The HTH LytTR-type domain of the sensory transduction protein LytR, from Staphylococcus saprophyticus, posed a problem of mixed chemistry. Its binding site set aromatic rings among arginines, amides and exposed backbone, so a binder had to cover greasy surface while compensating polar groups for the water they lost.

The target sequence was: LPIEVNERIHIINLDDIIAVSVNNGITTINTTLDDFETSEPLSHYEKKIETQNFMRIHRATLINKSHIQTIEHWFNYTYQLTMTNQLRFQVSRSYMKTFKQMMGL

The starting design, a helical minibinder of 92 residues, was: SIDELRAKIAYLQRVAAVAMEKAQEQNDGAAANVVDAFRDALQDLHRRLEQQGGDEGVREEIQRMIQRMAAAMLDLLGHFPEVRRLVREFLQ

Here is the predicted structure of the unmutated complex.
Amino acid sequence: LPIEVNERIHIINLDDIIAVSVNNGITTINTTLDDFETSEPLSHYEKKIETQNFMRIHRATLINKSHIQTIEHWFNYTYQLTMTNQLRFQVSRSYMKTFKQMMGL
Amino acid sequence: SIDELRAKIAYLQRVAAVAMEKAQEQNDGAAANVVDAFRDALQDLHRRLEQQGGDEGVREEIQRMIQRMAAAMLDLLGHFPEVRRLVREFLQ
């Protein structure tokens, strides 16, 4: 996956990508080595990441399922995920059915 | 009472609003995701209180869930100093 930051293009293996999330127009790509901030929307990375290992869990969040460390129940019958880098993400209600199917839950 | 639980839920909803503001200021997408999850859970809890809060067992469960949500806010969002302060005040 090419990631452009400050006029430099980083080539990052998909297996090293943990999560892609957007907040306030800034996209953060969390990897096993570094985190990158870009101005490209989530859909840009979704199109470039054509693999079944990535799934959208929130309108603003993609995660790599191979980096899910634990899945715990949240207060409203949804899930909290802990990733291999210890970041925590929530599966929103509208994504729960697809998430459970993909994970065999 | 129902009024007391209503006020506690409203307080945590305000803490979530402060947390979202801080997450946006620092471009913290993971924190923003967590805050959205708290907002959804608090909205569900509010709805349950309004629909079923006449039942004492339901009120007791809601009270326990409010305490657990506050503790979870401190754990997940307490790295924001203002959020940490507000949640600690609530738990006292």
């Amino acid at each position: 996956l090419p990631i452009e930051v400050n006029e430099r293009i980083h080539i990052i293996n998909l297996d090293d990508i943990i999560a892609v999330s957007v907040n306030n127009g800034i996209t953060t790509i969390n990897t096993t080595l570094d985190d990158f901030e870009t101005s490209e929307p989530l859909s840009h990375y979704e199109k470039k990441i054509e693999t079944q290992n990535f799934m959208r869990i929130h309108r603003a969040t993609l995660i790599n399922k191979s980096h899910i460390q634990t899945i715990e129940h949240w207060f409203n019958y949804t899930y909290q995920l802990t990733m291999t880098n210890q970041l925590r993400f929530q599966v929103s209600r509208s994504y729960m059915k697809t998430f459970k199917q993909m994970m065999g839950l | 009472s129902i009024d007391e639980l209503r006020a506690k839920i409203a307080y945590l909803q305000r803490v979530a609003a402060v947390a979202m503001e801080k997450a946006q200021e620092q471009n913290d997408g993971a924190a923003a995701n967590v805050v959205d999850a708290f907002r959804d859970a608090l909205q569900d809890l509010h709805r349950r209180l309004e629909q079923q809060g006449g039942d004492e067992g339901v009120r007791e469960e809601i009270q326990r869930m409010i305490q657990r949500m506050a503790a979870a806010m401190l754990d997940l969002l307490g790295h924001f100093p203002e959020v940490r302060r507000l949640v600690r005040e609530f738990l006292q």

All structures and effects on binding described here came from computation rather than experiment. At each step a script edited the best binder so far, the incumbent, and the edits were carried forward only if the result displaced it.

## Step 1: A37I and D44Q

Both edits fell in binder helix 2. A37 lay against target W74 and Q90, its backbone hydrogen-bonded to W74, while D44 formed a salt bridge with target R93. The pair was predicted to diminish binding. I37 kept the packing without the hydrogen bond, and Q44 only grazed target N76. Crowding, the lost charge pair or both may have been responsible.

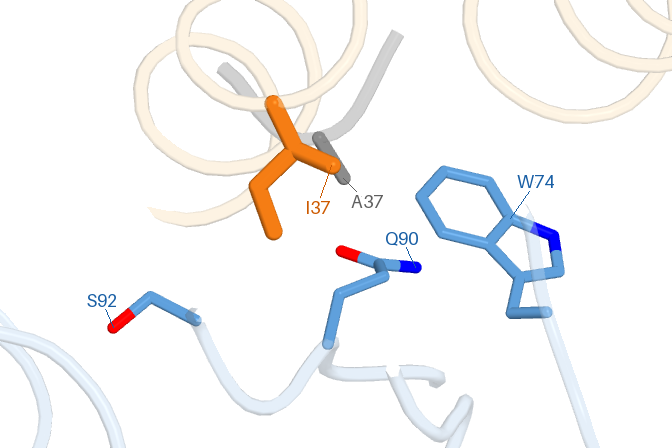
A37I beside target W74, Q90 and S92, with the old side chain gray, the new one orange and target residues blue. Dashes in these pictures mark polar contacts in a single prediction; the description keeps to bonds found in a majority of the models.

## Step 2: A30S, A37G and L76N

In helix 2, A30 rested on target F89, and A37 on W74 and Q90; in helix 3, L76 touched target W74 and R88. Together the edits were predicted to boost binding greatly, giving a new incumbent. S30 hydrogen-bonded to the target's R88 backbone and reached L87, G37 made little contact, and binder N76 hydrogen-bonded to target Q80 and R88. Supplying polar partners plausibly helped, though no edit could be credited alone.

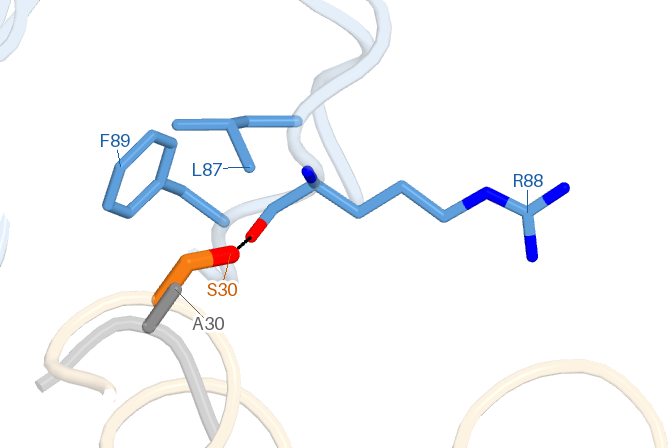
A30S beside target L87, R88 and F89.

## Step 3: S30A and M69Q

Binder S30 bonded to the target's R88 backbone, and M69, in helix 3, lay on target F75. These edits were expected to hurt. A30 still touched target L87 and F89 but had no hydroxyl to offer, while Q69 stayed on F75. The missing bond was a likely cost, as was placing an amide against an aromatic ring.

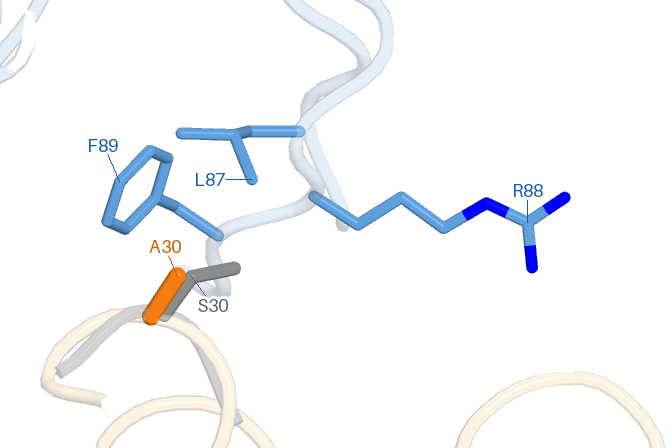
S30A with target L87, R88 and F89.

## Step 4: D40E, Q43A and N76L

Binder D40 brushed target N76, Q43 had no lasting partner, and the binder's own N76 bonded to target Q80 and R88. The combination was predicted to diminish binding. E40 gained hydrogen bonds to target N76 and the R93 backbone, and A43 remained free. L76, however, merely leaned on target W74 and R88, and binder D75 lost its salt bridge to R88. Losses around that arginine apparently outweighed the gains.

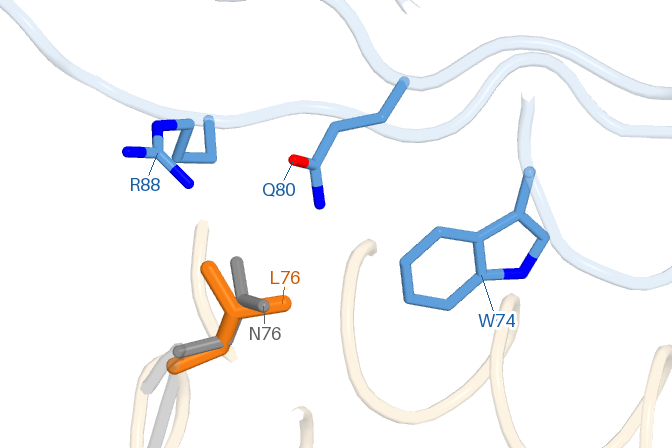
N76L among target W74, Q80 and R88.

## Step 5: S30F, F38L and M65K

Binder S30 sat against target L87, R88 and F89, while F38 and M65 touched target W74 and F75, respectively. The edits were expected to hurt badly. F30 contacted only R88, without the backbone bond; L38 shifted to F75; and K65 made no stable contact. Binder N33 also lost its bond to the target's Q90 backbone, suggesting that the bulky ring might have displaced helix 2.

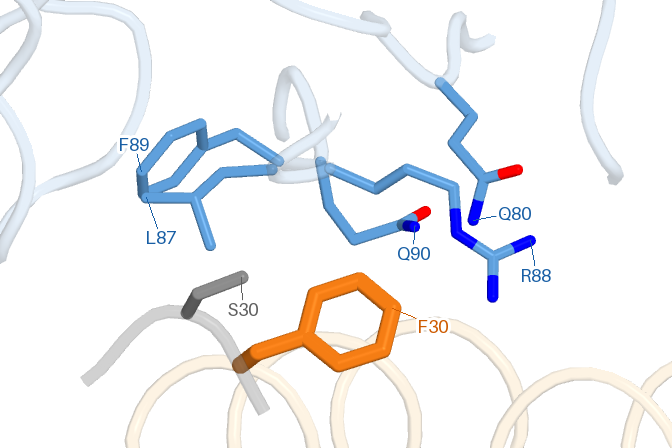
S30F near target Q80, L87, R88, F89 and Q90.

## Step 6: G29N, D44Q and N76W

Binder G29 skimmed target S21 and N23, D44 engaged target N76 and R93, and binder N76 bonded to target Q80 and R88. This set was predicted to diminish binding sharply. N29 added hydrogen bonds to target S21 and T28, but Q44 gave up the salt bridge and W76 the bond to R88. Polar contacts with the two arginines may have mattered more than those added.

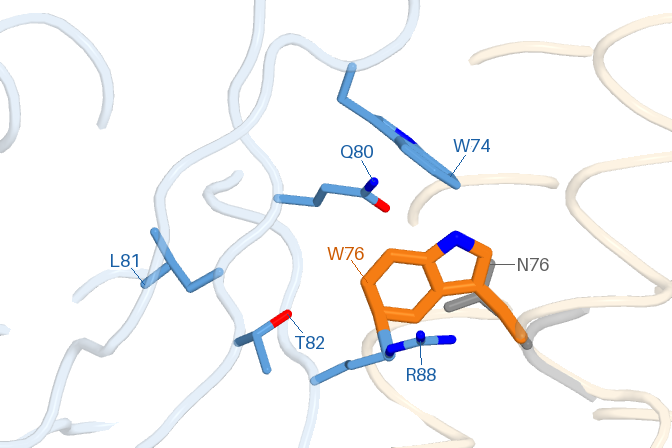
N76W with target W74, Q80, T82 and R88.

## Step 7: A32H, N33E and D75Q

Binder A32 touched target N23, N33 lay along target F89 and bonded to the Q90 backbone, and D75 paired with target R88. Changing all three was expected to hurt severely. The binder could not be placed reliably, so no contacts could explain the result.

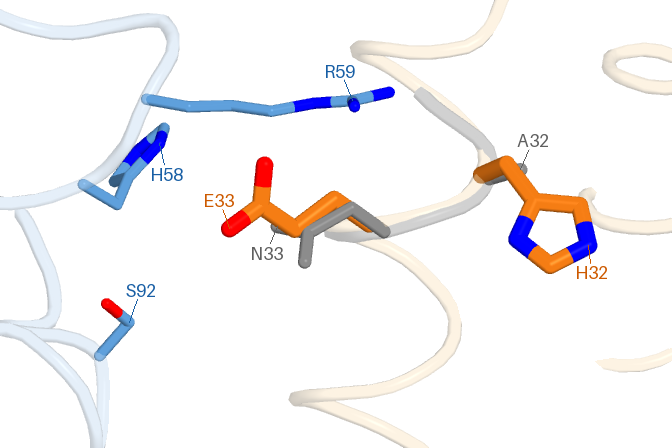
N33E and A32H near target H58, R59 and S92, with the old binder laid onto the new pose.

## Step 8: R68E and A72S

R68 and A72, a turn apart on binder helix 3, both rested on target F75. The edits were expected to help slightly, and both entered the incumbent. E68 stayed on F75, S72 touched both W74 and F75, and binder M65 lost contact. The wider aromatic contact, or a more negative charge near an arginine-bearing site, could have supplied the small gain.

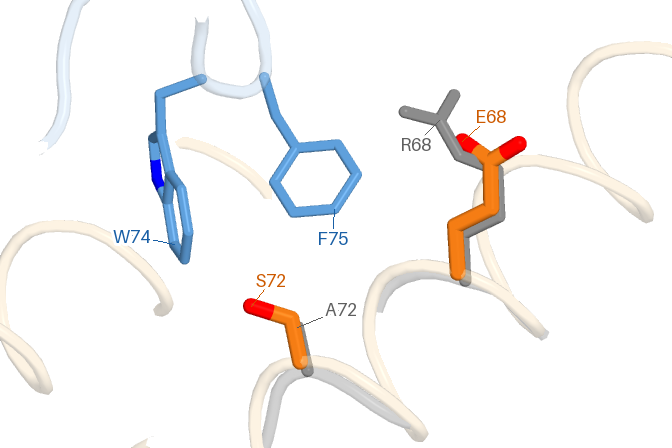
A72S and R68E against target W74 and F75.

## Step 9: G29P, V34I and D40E

Along binder helix 2, G29 scarcely met target S21 and N23, V34 touched target R88, and D40 grazed target N76. Predicted to boost binding slightly, these edits were carried forward. P29 settled on target S21 and T28, and I34 remained on R88. E40 bonded through its backbone to target N76 and also reached the R93 backbone. Proline may have steadied the start of the helix, while glutamate offered longer reach.

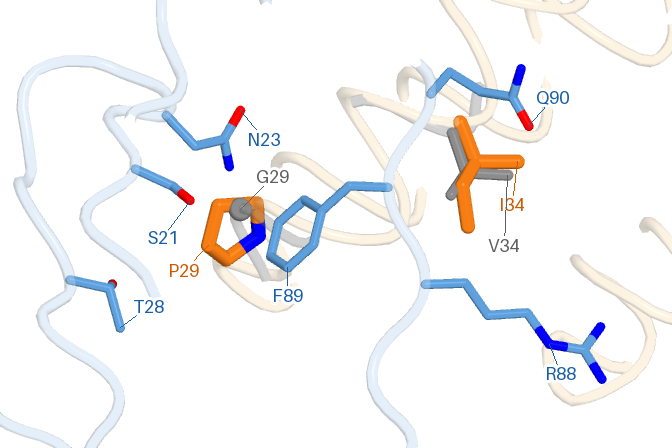
G29P and V34I with target S21, N23, T28 and R88 to Q90.

## Step 10: D28S, P29L and F38M

The binder's loop residue D28 brushed target N23, P29 sat on target S21 and T28, and F38 met target W74. The edits were predicted to diminish binding greatly. S28 had no stable partner, L29 exchanged T28 for N23, and M38 stayed on W74. Losing proline's rigidity or the aromatic pairing could have contributed, but the contacts did not explain so large an effect.

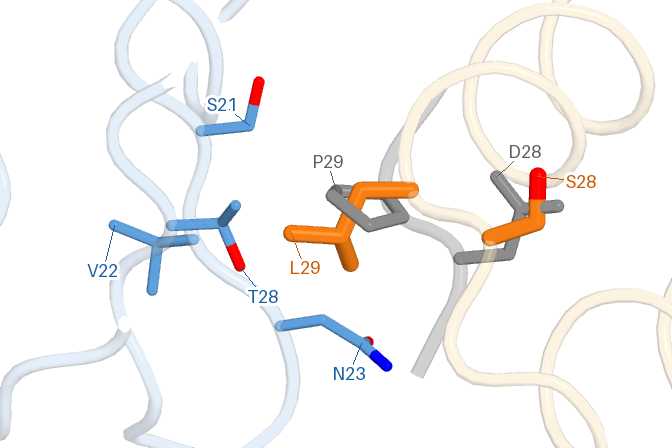
P29L and D28S beside target S21, V22, N23 and T28.

## Step 11: P29A, I34Q and E68R

Binder P29 contacted target S21 and T28, I34 target R88, and E68 target F75. Replacing them was expected to hurt. A29 retained only S21, whereas Q34 and R68 kept their partners. Binder N76 lost its bond to target Q80, so the cost may have been spread over several small changes.

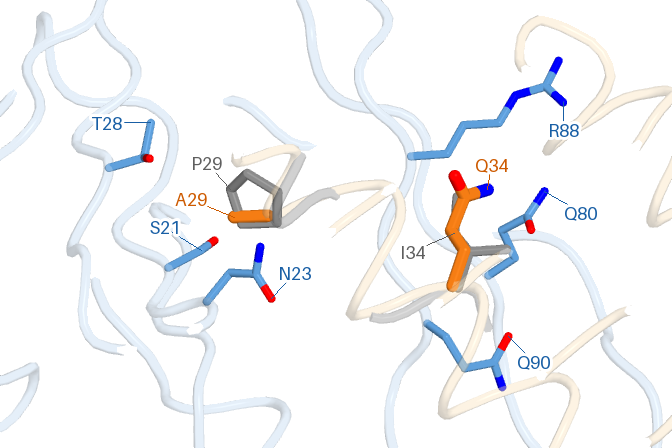
P29A and I34Q near target S21, T28, Q80 and R88.

## Step 12: P29G and N76Q

Binder P29 lay on target S21 and T28, and binder N76 bonded to target Q80 and R88. The two edits were predicted to diminish binding. G29 made only faint contact, and Q76 kept the Q80 bond but simply rested against R88. An extra methylene perhaps left the amide poorly placed to serve both partners, though the proline's removal confounded that reading.

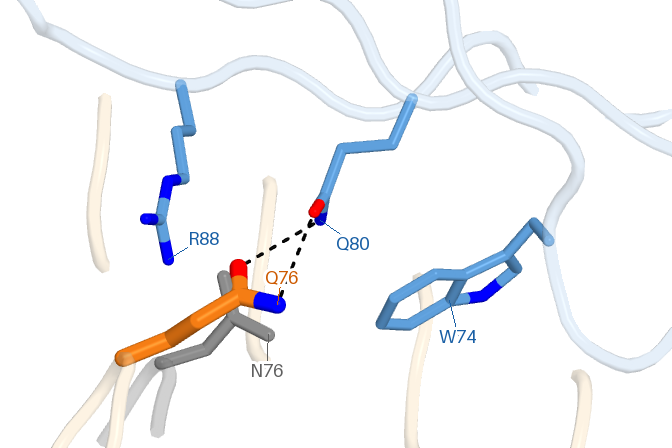
N76Q among target W74, Q80 and R88.

## Step 13: N27K and M69L

In the binder loop, N27 touched target I26 and hydrogen-bonded to target E37; in helix 3, M69 lay on target F75. These edits were expected to hurt substantially. K27 kept I26 but formed no salt bridge with E37, despite the opposite charges, and L69 stayed on F75. Lysine's length or leucine's branching may have fitted poorly.

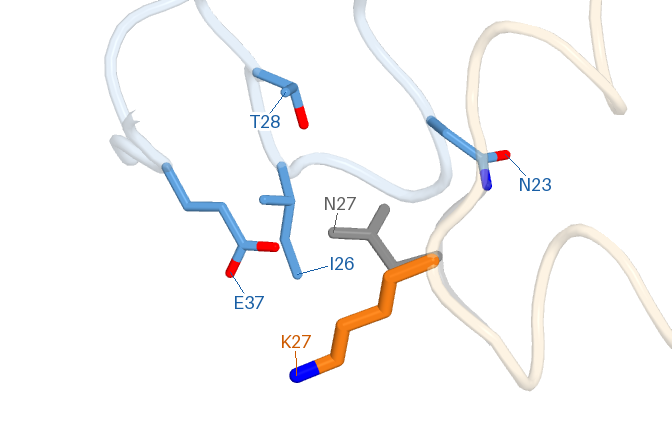
N27K with target N23, I26, T28 and E37.

## Step 14: Y11F, P29A and G37A

Y11, in binder helix 1, had no consistent target contact, P29 touched target S21 and T28, and G37 skimmed target W74 and Q90. The set was predicted to diminish binding. F11 remained uninvolved, A29 lost T28, and A37 pressed on Q90. Reduced packing at position 29 was one plausible cause, and an added methyl close to the target another.

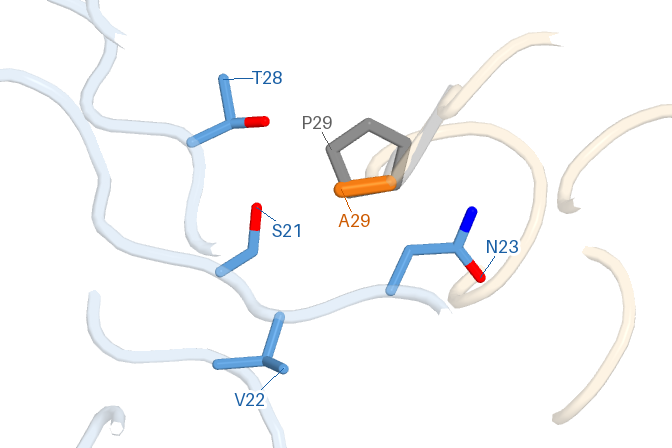
P29A beside target S21, V22, N23 and T28.

## Step 15: N33H and E40T

Binder N33 lay along target F89 and Q90, and E40 linked target N76 and R93. Editing both was expected to hurt considerably. H33 preserved the Q90 backbone bond and added contacts with target H58 and T61, but T40 hardly reached target N76. Binder P29 and S30 also lost packing, suggesting that local gains came at the expense of the helix's overall seating.

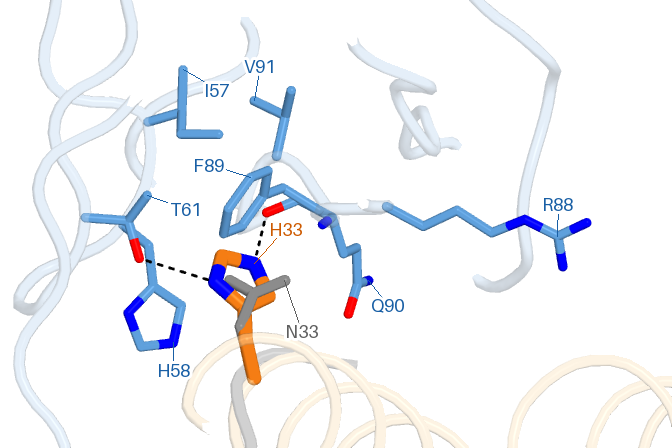
N33H among target H58, T61, F89 and Q90.

## Step 16: P29G, D44N and E68K

Binder P29 met target S21 and T28, D44 engaged target N76 and R93, and E68 touched target F75. The edits were predicted to diminish binding slightly. G29 barely made contact, K68 remained on F75, and N44 held target N76 without the R93 salt bridge. The mild penalty suggested that neither the proline nor that bridge was indispensable.

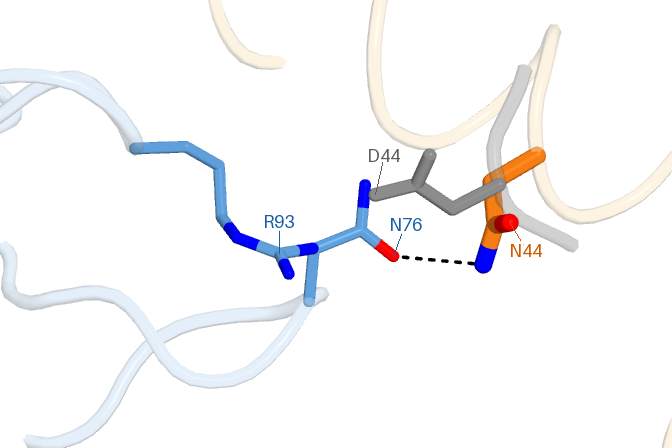
D44N with target N76 and R93.

## Step 17: I34V, D75E and N76L

All three binder residues converged on target R88: I34 by packing, D75 by a salt bridge, and N76 by a hydrogen bond, alongside another to target Q80. The changes were expected to hurt. V34 touched R88 and Q90, E75 only grazed R88, and L76 offered packing alone. Dismantling the polar network around the arginine was the likely cost.

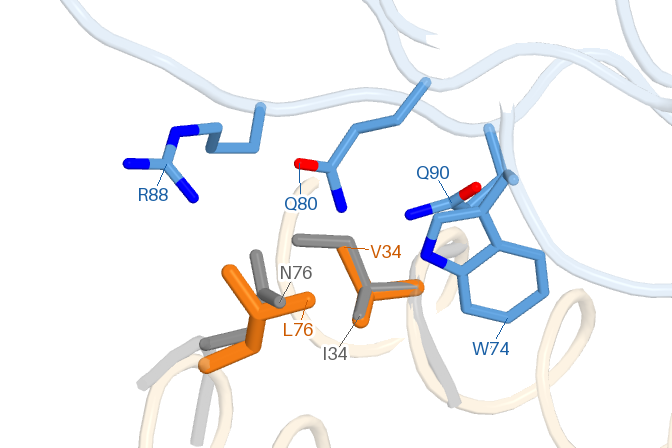
N76L and I34V near target W74, Q80, R88 and Q90.

## Step 18: P29N, N33W and E68V

Binder P29 rested on target S21 and T28, N33 on target F89 and Q90, and E68 on target F75. This trio was predicted to diminish binding. N29 hydrogen-bonded to target S21, I26 and T28, and V68 kept F75. W33 left Q90 for target V22, H58, R59 and A60, while binder D36 lost its bond to H58. The indole was probably too large for the original position.

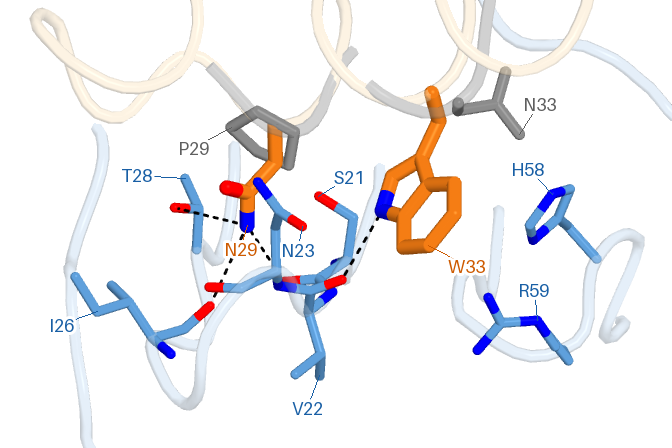
N33W and P29N with target S21, V22, I26, T28, H58 and R59.

## Step 19: Q24R and N33T

Q24, in binder helix 1, brushed target N23 and N24, while N33 touched target F89 and bonded to the Q90 backbone. The pair was predicted to leave binding about unchanged, and the incumbent stayed. R24 remained peripheral; T33 touched target H58 and kept the backbone bond. A small polar residue seemed able to stand in for asparagine.

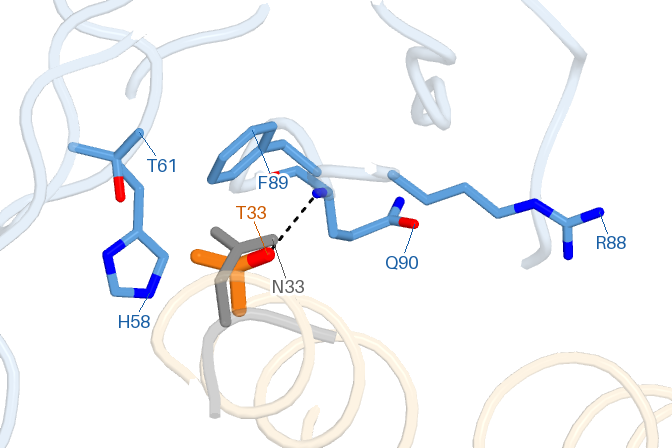
N33T among target H58, T61, F89 and Q90.

## What the target favored

The best design overall emerged at step 9 and carried G29P, A30S, V34I, A37G, D40E, R68E, A72S and L76N. Together these edits were predicted to boost binding greatly over the start, with an interface modelled at moderate confidence.

Its sequence was: SIDELRAKIAYLQRVAAVAMEKAQEQNDPSAANIVDGFREALQDLHRRLEQQGGDEGVREEIQRMIQEMAASMLDNLGHFPEVRRLVREFLQ

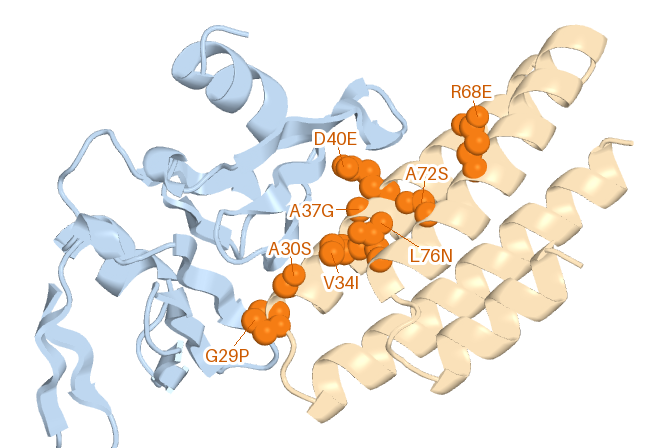
The final complex, with the target pale blue, the binder pale orange and side chains that differ from the start as orange spheres.

Because edits always came in groups, preferences at single positions remained inferences. The predictions most consistently favored short polar side chains around target R88: binder S30 for its backbone, D75 for its charge, and N76 to bridge it to target Q80. Along binder helix 2, they favored proline at 29, asparagine or threonine at 33 for the target's Q90 backbone, glycine at 37, and acids at 40 and 44 facing target N76 and R93. Binder N27 and D36 supplied hydrogen bonds to target E37 and H58, while hydrophobic F38 and M69 covered target W74 and F75, with E68 and S72 alongside.

The predictions disfavored designs with bulky residues at binder positions 30, 33 or 37, lysine at 27, or a longer or greasy replacement for asparagine at 76. On the whole, they favored compact, well-placed polar groups beside the aromatic contacts over larger side chains that added new ones.